Reading substitutions in a minibinder against a small secreted protein

The target is a small secreted protein from Botryosphaeriaceae.

Target sequence: MKFFSTAITTAVLGLFIASSAAAPAEALEARDDCVVNAKIISDWSEDGLRRYRIAFSTTKSGVDMKSAACTYWHQADPATNCASSSNNVACYHSTAEDSWVVDENEVAGPAGKSIVDCMVKNFITTFAGNTGCRAG

Starting binder: DDEEDAEFEAEIDALVAAGATRAELIALKNEYLDQFKEYRDRYGKDSPEVEEVIRKLEIIIAAILN

In silico complex, binder last:
């Protein structure tokens, strides 16, 4: 019943536009339908490692996205569970992306990609739970 | 190399079967990451020495993420 947690890999692009037009009595306050996202938006080589840029976003107002990207992403639980190296980490707000981003290096090749994929999955799951939003 | 990779994978599998914790496997991964950095600086990032360490890292990381 509550089980679509395991592998939500379907990229539901952000905006959950509840049918605000079909409002019998209640559904009007679309209200607390919100989405959180973290995704790899680019990657490149740096010093024999692979550098990944992850962008973070949410449709929920009032969320501290700086802390989500710059603190939660690097906290021991997500990184430790995914064997992250957290090498040469940079965290900043990107005006071009209109979002907070993290750049970090991992080992090159499929292993490093698996680490980042693991971190994205774990982060989205935790962030969705903490905000009450759906994973994107 | 194929045979060495299979031997290394068997060693990792044996560690897991003997009860190696996730933290212990991550510590092992960090040892090989340090070896990667040393070999990269000494032999170059495209060297066979680095390639071998990367293959070992692949095996260890796969065990951690399983």
């Amino acid at each position: 019943m509550k089980f679509f947690s395991t592998a939500i890999t379907t990229a539901v692009l952000g905006l959950f536009i509840a049918s605000s037009a079909a409002a019998p009595a209640e559904a009007l306050e679309a209200r607390d339908d919100c989405v959180v996202n973290a995704k790899i938006i680019s990657d490149w080589s740096e010093d024999g490692l692979r550098r990944y840029r992850i962008a973070f976003s949410t449709t929920k107002s009032g969320v501290d996205m700086k802390s989500a990207a710059c603190t939660y992403w690097h906290q021991a639980d997500p990184a430790t569970n995914c064997a992250s190296s957290s090498n040469n980490v940079a965290c900043y707000h990107s005006t071009a992306e209109d979002s907070w981003v993290v750049d970090e290096n991992e080992v090159a090749g499929p292993a490093g990609k698996s680490i980042v994929d693991c971190m994205v999955k774990n982060f989205i799951t935790t962030f969705a739970g903490n905000t009450g939003c759906r994973a994107g | 190399d194929d045979e060495e990779d299979a031997e290394f994978e068997a060693e990792i599998d044996a560690l897991v079967a003997a009860g190696a914790t996730r933290a212990e496997l991550i510590a092992l991964k960090n040892e090989y990451l340090d070896q990667f950095k040393e070999y990269r600086d000494r032999y170059g990032k495209d060297s066979p020495e680095v390639e071998e360490v990367i293959r070992k890292l692949e095996i260890i990381i796969a065990a951690i993420l399983n």

Every structure and every effect on binding below is a computed prediction, not a measurement.

Would K29R/F36L strengthen how the binder grips the target?

Prediction: No, it weakens the grip greatly. In the starting binder's second helix, Lys29 hydrogen-bonds to the backbone of target Ala83, while Phe36 rests against target Gly48 and Leu49. The candidate has no reliable pose, and either substitution could be responsible. The starting design remains the incumbent, the best so far.

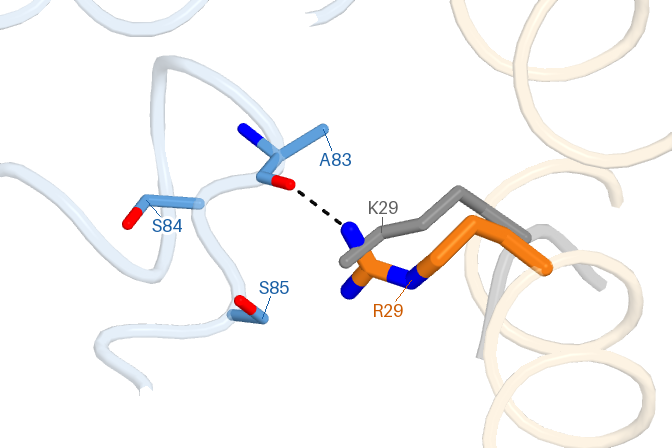
K29R near target Ala83, Ser84 and Ser85, with the old side chain gray, the new one orange and target residues blue. Here and below, any dashes link polar atoms that lie close in one sampled model; a bond that most other predictions lack is treated as absent in the text.

Is binding stronger or weaker with K29L alone?

Prediction: Much weaker. Leucine's side chain cannot donate a hydrogen bond to target Ala83, and no dependable pose emerges. Lysine's amino group probably helps anchor this helix.

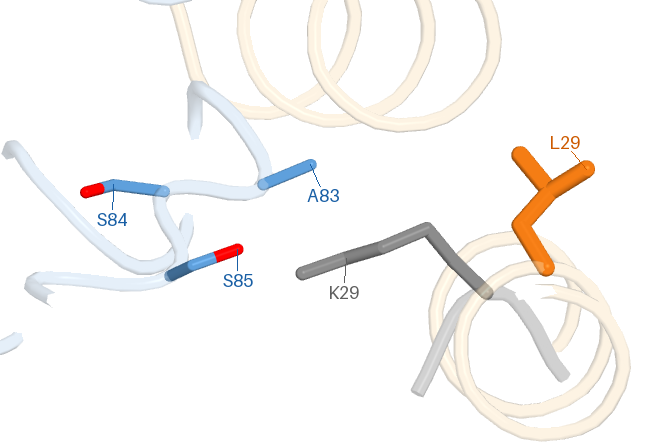
K29L laid onto the earlier pose, near target Ala83, Ser84 and Ser85.

What would you expect from applying V16I/K45E to the binder?

Prediction: Expect stronger binding. Position 16, in the first helix, makes no lasting target contact as either residue. In the binder's loop, Lys45 only rests against target Gly48, whereas Glu45 also hydrogen-bonds to its backbone. That bond plausibly explains the gain, though Ile16 may contribute indirectly. Both substitutions enter the incumbent.

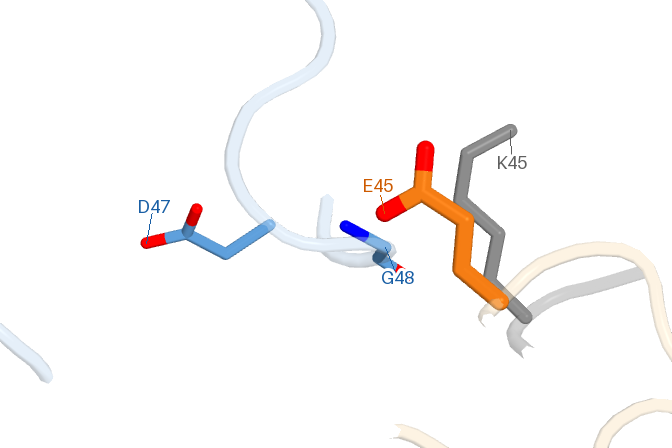
K45E beside target Asp47 and Gly48.

How would I61L change the binder's engagement with the target?

Prediction: It weakens engagement sharply. Ile61, in the third helix, sits against target Val107, Ala111 and Ile115, and leucine touches the same residues. The contacts do not explain the loss; perhaps this nonpolar patch fits isoleucine's branching better.

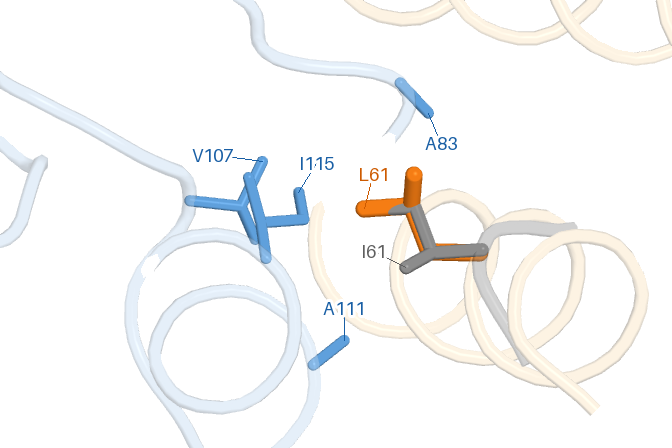
I61L among target Ala83, Val107, Ala111 and Ile115.

Does F36L/A63P weaken or strengthen the binder's association with the target?

Prediction: It weakens it severely, leaving no trustworthy pose. Leucine removes the ring that covers target Gly48 and Leu49. Binder Ala63 has no stable target contact, but proline could distort the third helix, so the blame cannot be assigned.

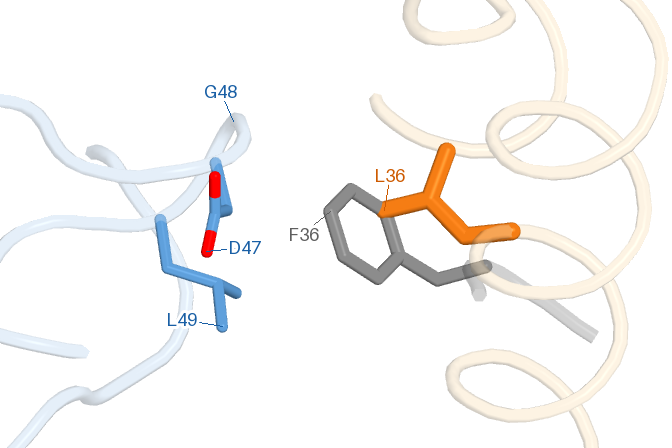
F36L laid onto the earlier pose, near target Asp47, Gly48 and Leu49.

Does K29T reduce the binder's affinity for the target?

Prediction: Yes, it reduces it greatly. The incumbent's Lys29 hydrogen-bonds to both target Ser85 and the Ala83 backbone, and with threonine the binder's placement becomes uncertain. Threonine is polar, but it is uncharged and probably too short to reach these partners.

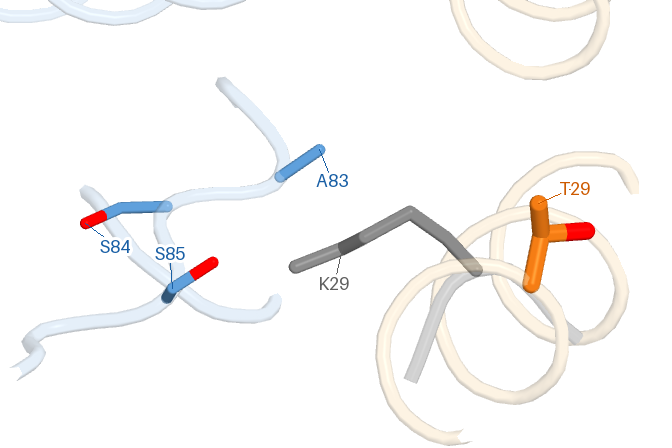
K29T laid onto the earlier pose, near target Ala83, Ser84 and Ser85.

Would E45A/L65Y tighten the binder's grip?

Prediction: No, it loosens it considerably. Binder Ala45 touches target Asp47 but gives up glutamate's contact and hydrogen bond with Gly48. At the end of the third helix, Tyr65 keeps leucine's contacts with target Cys82, Ser114 and Ile115 and adds a hydrogen bond to the Cys82 backbone. The lost loop bond or tyrosine's bulk may outweigh that addition.

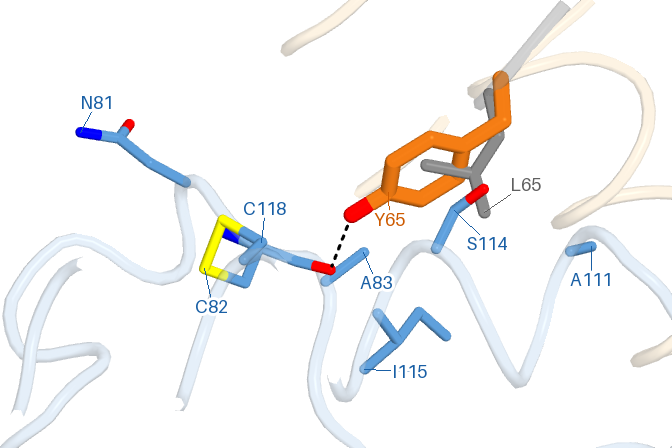
L65Y near target Cys82, Ser114 and Ile115, with the old binder laid onto the new pose.

Which word fits binding with R40I/E58L, stronger or weaker?

Prediction: Weaker, by a wide margin. Arg40, in the binder's second helix, lies against target Asp47 and hydrogen-bonds to its backbone; Glu58, in the third, touches target Ala111. Making both nonpolar leaves no convincing pose, and their separate effects are unknown.

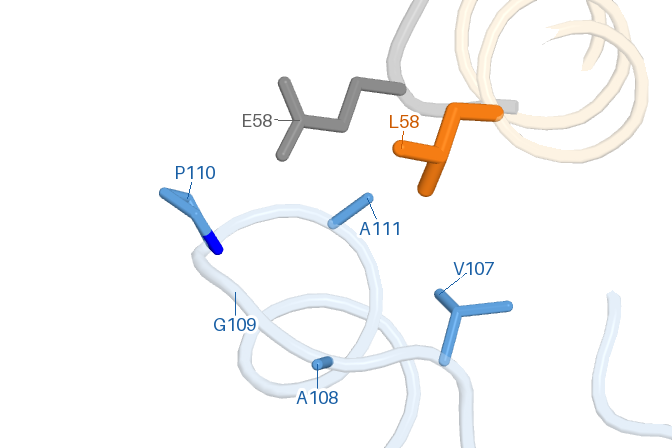
E58L beside the target stretch from Val107 to Ala111.

What would you expect if the binder carried L33T?

Prediction: Expect weaker binding. Leu33, in the second helix, only grazes target Ser85, and so does threonine. The contacts offer little explanation, although a smaller side chain may fill the space less well, and threonine is less favorable in helices.

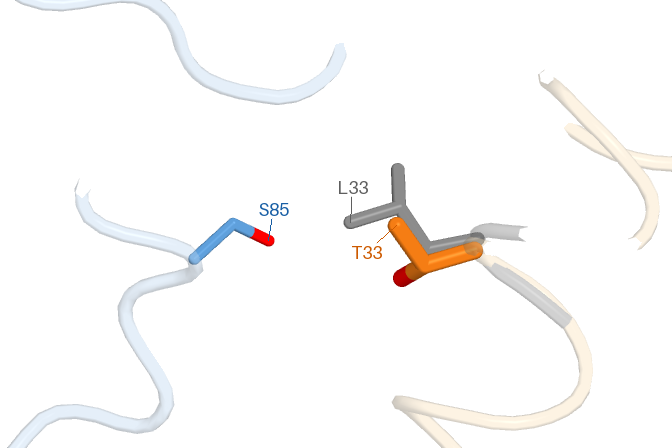
L33T near target Ser85.

How would L33Y alter engagement with the target?

Prediction: It strengthens engagement. Tyrosine settles against target Ser85, which leucine only brushes, suggesting that the larger ring fills a gap. The gain comes even though binder Phe36 loses contact with target Gly48 and binder Arg40 no longer nestles against Asp47. Tyr33 joins the incumbent.

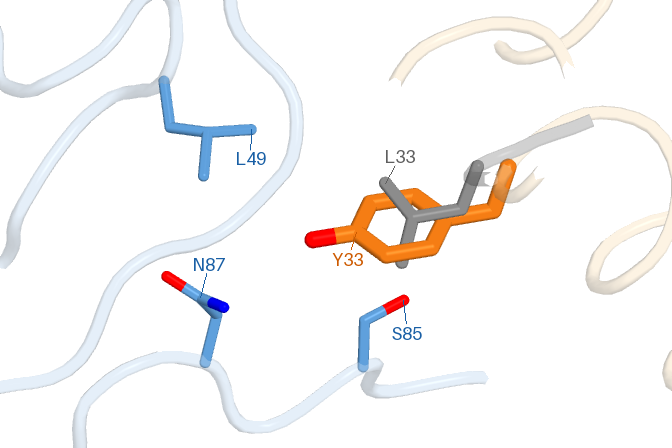
L33Y near target Leu49, Ser85 and Asn87.

Does E58N weaken or strengthen the association?

Prediction: It strengthens it greatly. Glu58 merely lies against target Pro110 and Ala111. Asparagine hydrogen-bonds to the backbones of Ala108 and Ala111 and touches Gly109 and Ala111. Its short, neutral amide can both donate and accept hydrogen bonds, which seems to suit the place where this target loop turns into a helix.

Elsewhere, binder Phe36 regains target Gly48, while binder Leu65 loses Cys118. Binder Glu45 now touches target Asp47 despite their like charges. Asn58 is carried forward.

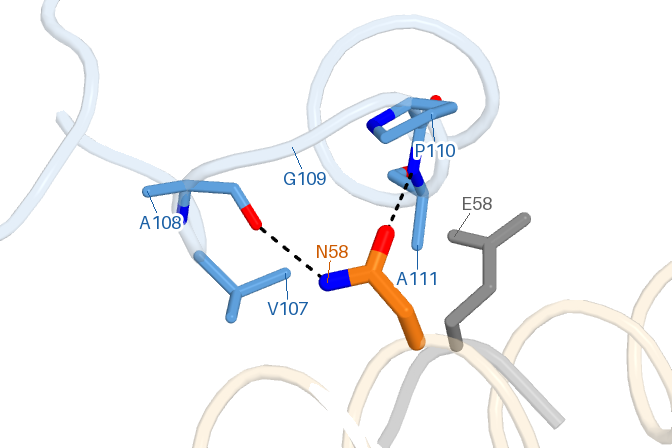
E58N beside target Ala108, Gly109, Pro110 and Ala111.

Does L65I lower the binder's affinity?

Prediction: No, it leaves it about as is. Isoleucine meets target Cys82, Ser114 and Ile115 just as leucine does. Unlike binder position 61, this site near the chain's end apparently accepts either shape. The incumbent keeps Leu65.

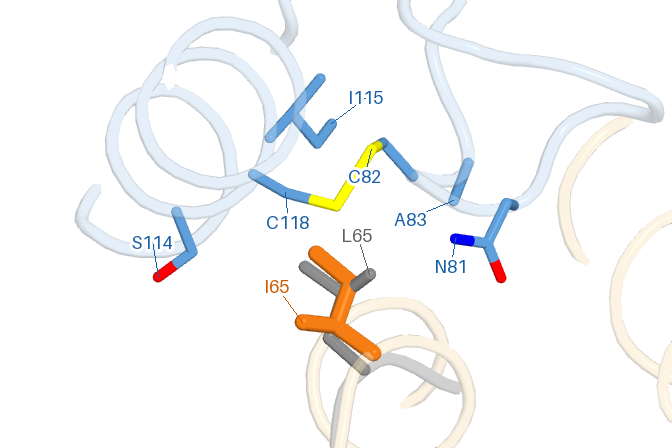
L65I near target Cys82, Ser114 and Ile115.

Would R22T/R40Y strengthen the binder's hold?

Prediction: No, binding stays roughly where it was. Both second-helix arginines lose hydrogen bonds to the target backbone, Arg22 with Asn81 and Arg40 with Asp47. Instead, Thr22 leans on Asn81, and Tyr40 on Asp47 and Gly48. Binder Ile26 leaves target Thr80, and binder Glu45 moves away from the like-charged Asp47. Gains and losses may cancel, and the incumbent stands.

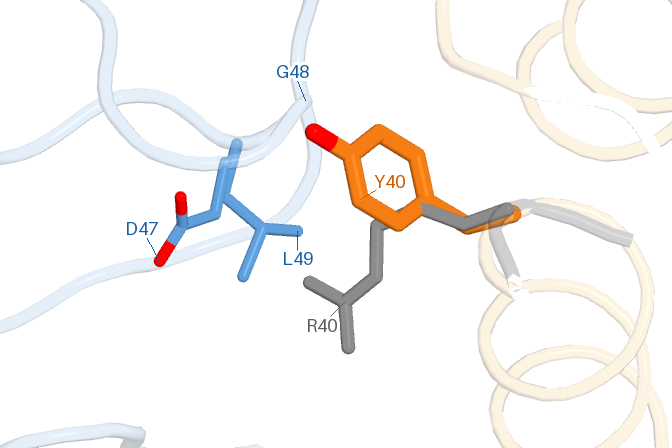
R40Y beside target Asp47, Gly48 and Leu49.

Is binding stronger or weaker with I54V/N58D?

Prediction: Far weaker. In the third helix, Ile54 sits against target Ala108, while the shorter valine only skims Val107 and Ala108. Asp58 loses both of asparagine's backbone hydrogen bonds and makes only faint contact from Ala108 to Ala111. Aspartate is similar in size but charged and lacks the amide donor, a likely cause, though valine may share the blame.

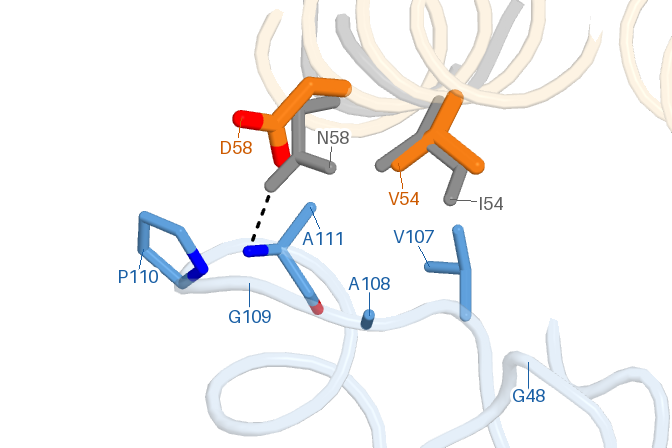
I54V/N58D beside the target stretch from Val107 to Ala111.

What would you expect from K29H?

Prediction: Expect much weaker binding. Lys29 lies against target Ala83 and hydrogen-bonds to its backbone and to Ser85; histidine retains only a faint touch on Ala83. Together with the leucine and threonine results, this suggests that the site needs a long, flexible side chain with a charged donor at its tip.

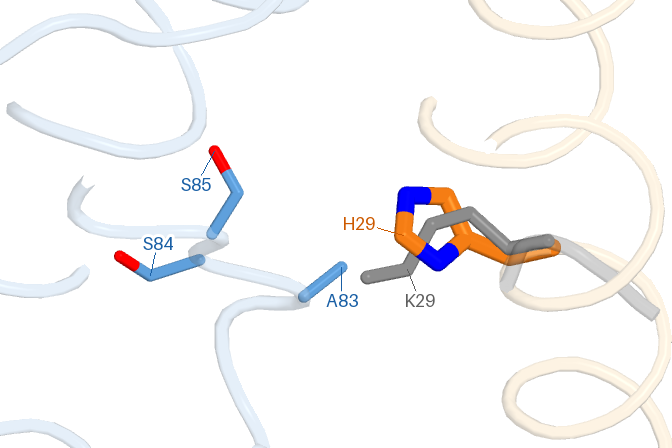
K29H near target Ala83, Ser84 and Ser85.

How would F36Q/E45D affect engagement with the target?

Prediction: It weakens engagement greatly. Binder Phe36 covers target Gly48 and Leu49, whereas glutamine scarcely reaches Leu49. Binder Asp45 still touches Gly48 but loses the backbone hydrogen bond, perhaps because it is one carbon shorter than glutamate. It also leaves the like-charged target Asp47. Either substitution could account for the decline.

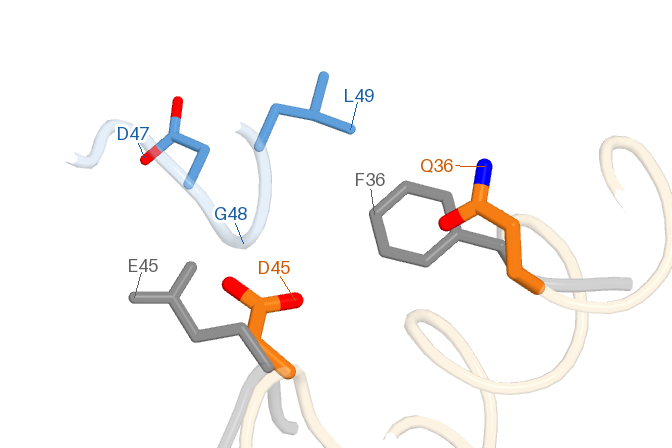
F36Q/E45D near target Asp47, Gly48 and Leu49.

Does I64K weaken or strengthen the binder's association with the target?

Prediction: It weakens it severely. Ile64, in the third helix, makes a nonpolar contact with target Ala83, and lysine yields no credible pose. A charge is probably costly against this small hydrophobic surface.

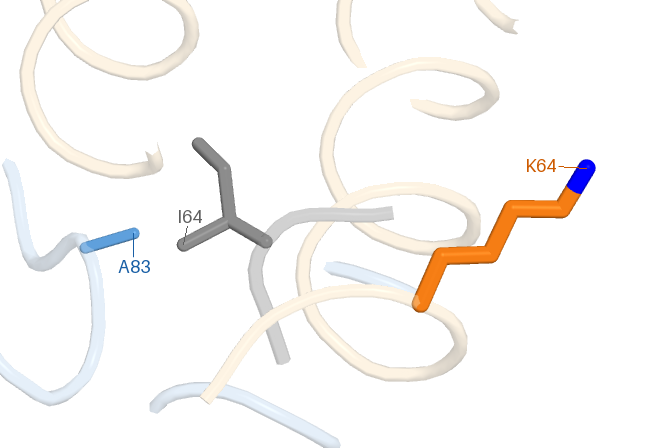
I64K laid onto the earlier pose, near target Ala83.

The best design overall carries V16I/L33Y/K45E/E58N. It is predicted to bind far better than the starting binder, and its interface is modelled with confidence.

Final binder: DDEEDAEFEAEIDALIAAGATRAELIALKNEYYDQFKEYRDRYGEDSPEVEEVIRKLNIIIAAILN

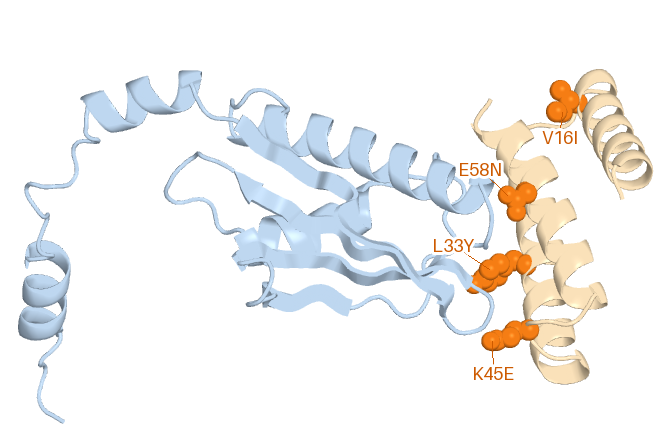
The whole final complex, with the target pale blue, the binder pale orange and side chains that differ from the start shown as orange spheres.

The predictions favor a binder that pairs hydrogen bonds to the target's exposed backbone with closely fitted nonpolar contacts. Along the target loop from Thr80 to Ser85, they favor binder Lys29 bonding to Ala83 and Ser85, the large Tyr33 against Ser85, and the hydrophobic Ile64 against Ala83. Around target Val107 to Ile115, they favor the neutral amide of binder Asn58 and the particular shape of Ile61, with Ile54 and Leu57 touching alongside and either leucine or isoleucine at 65.

At target Gly48 and Leu49, they favor binder Phe36 for aromatic cover and Glu45 for a backbone hydrogen bond, though both were changed only in pairs. Binder positions 22 and 40 look more flexible, accepting threonine and tyrosine together.

The modelled results argue against replacing Lys29, shrinking position 33, putting leucine at 61 or placing lysine at 64. Less certainly, they discourage an acid at 58, a shorter side chain at 45, tyrosine at 65 and proline in the third helix.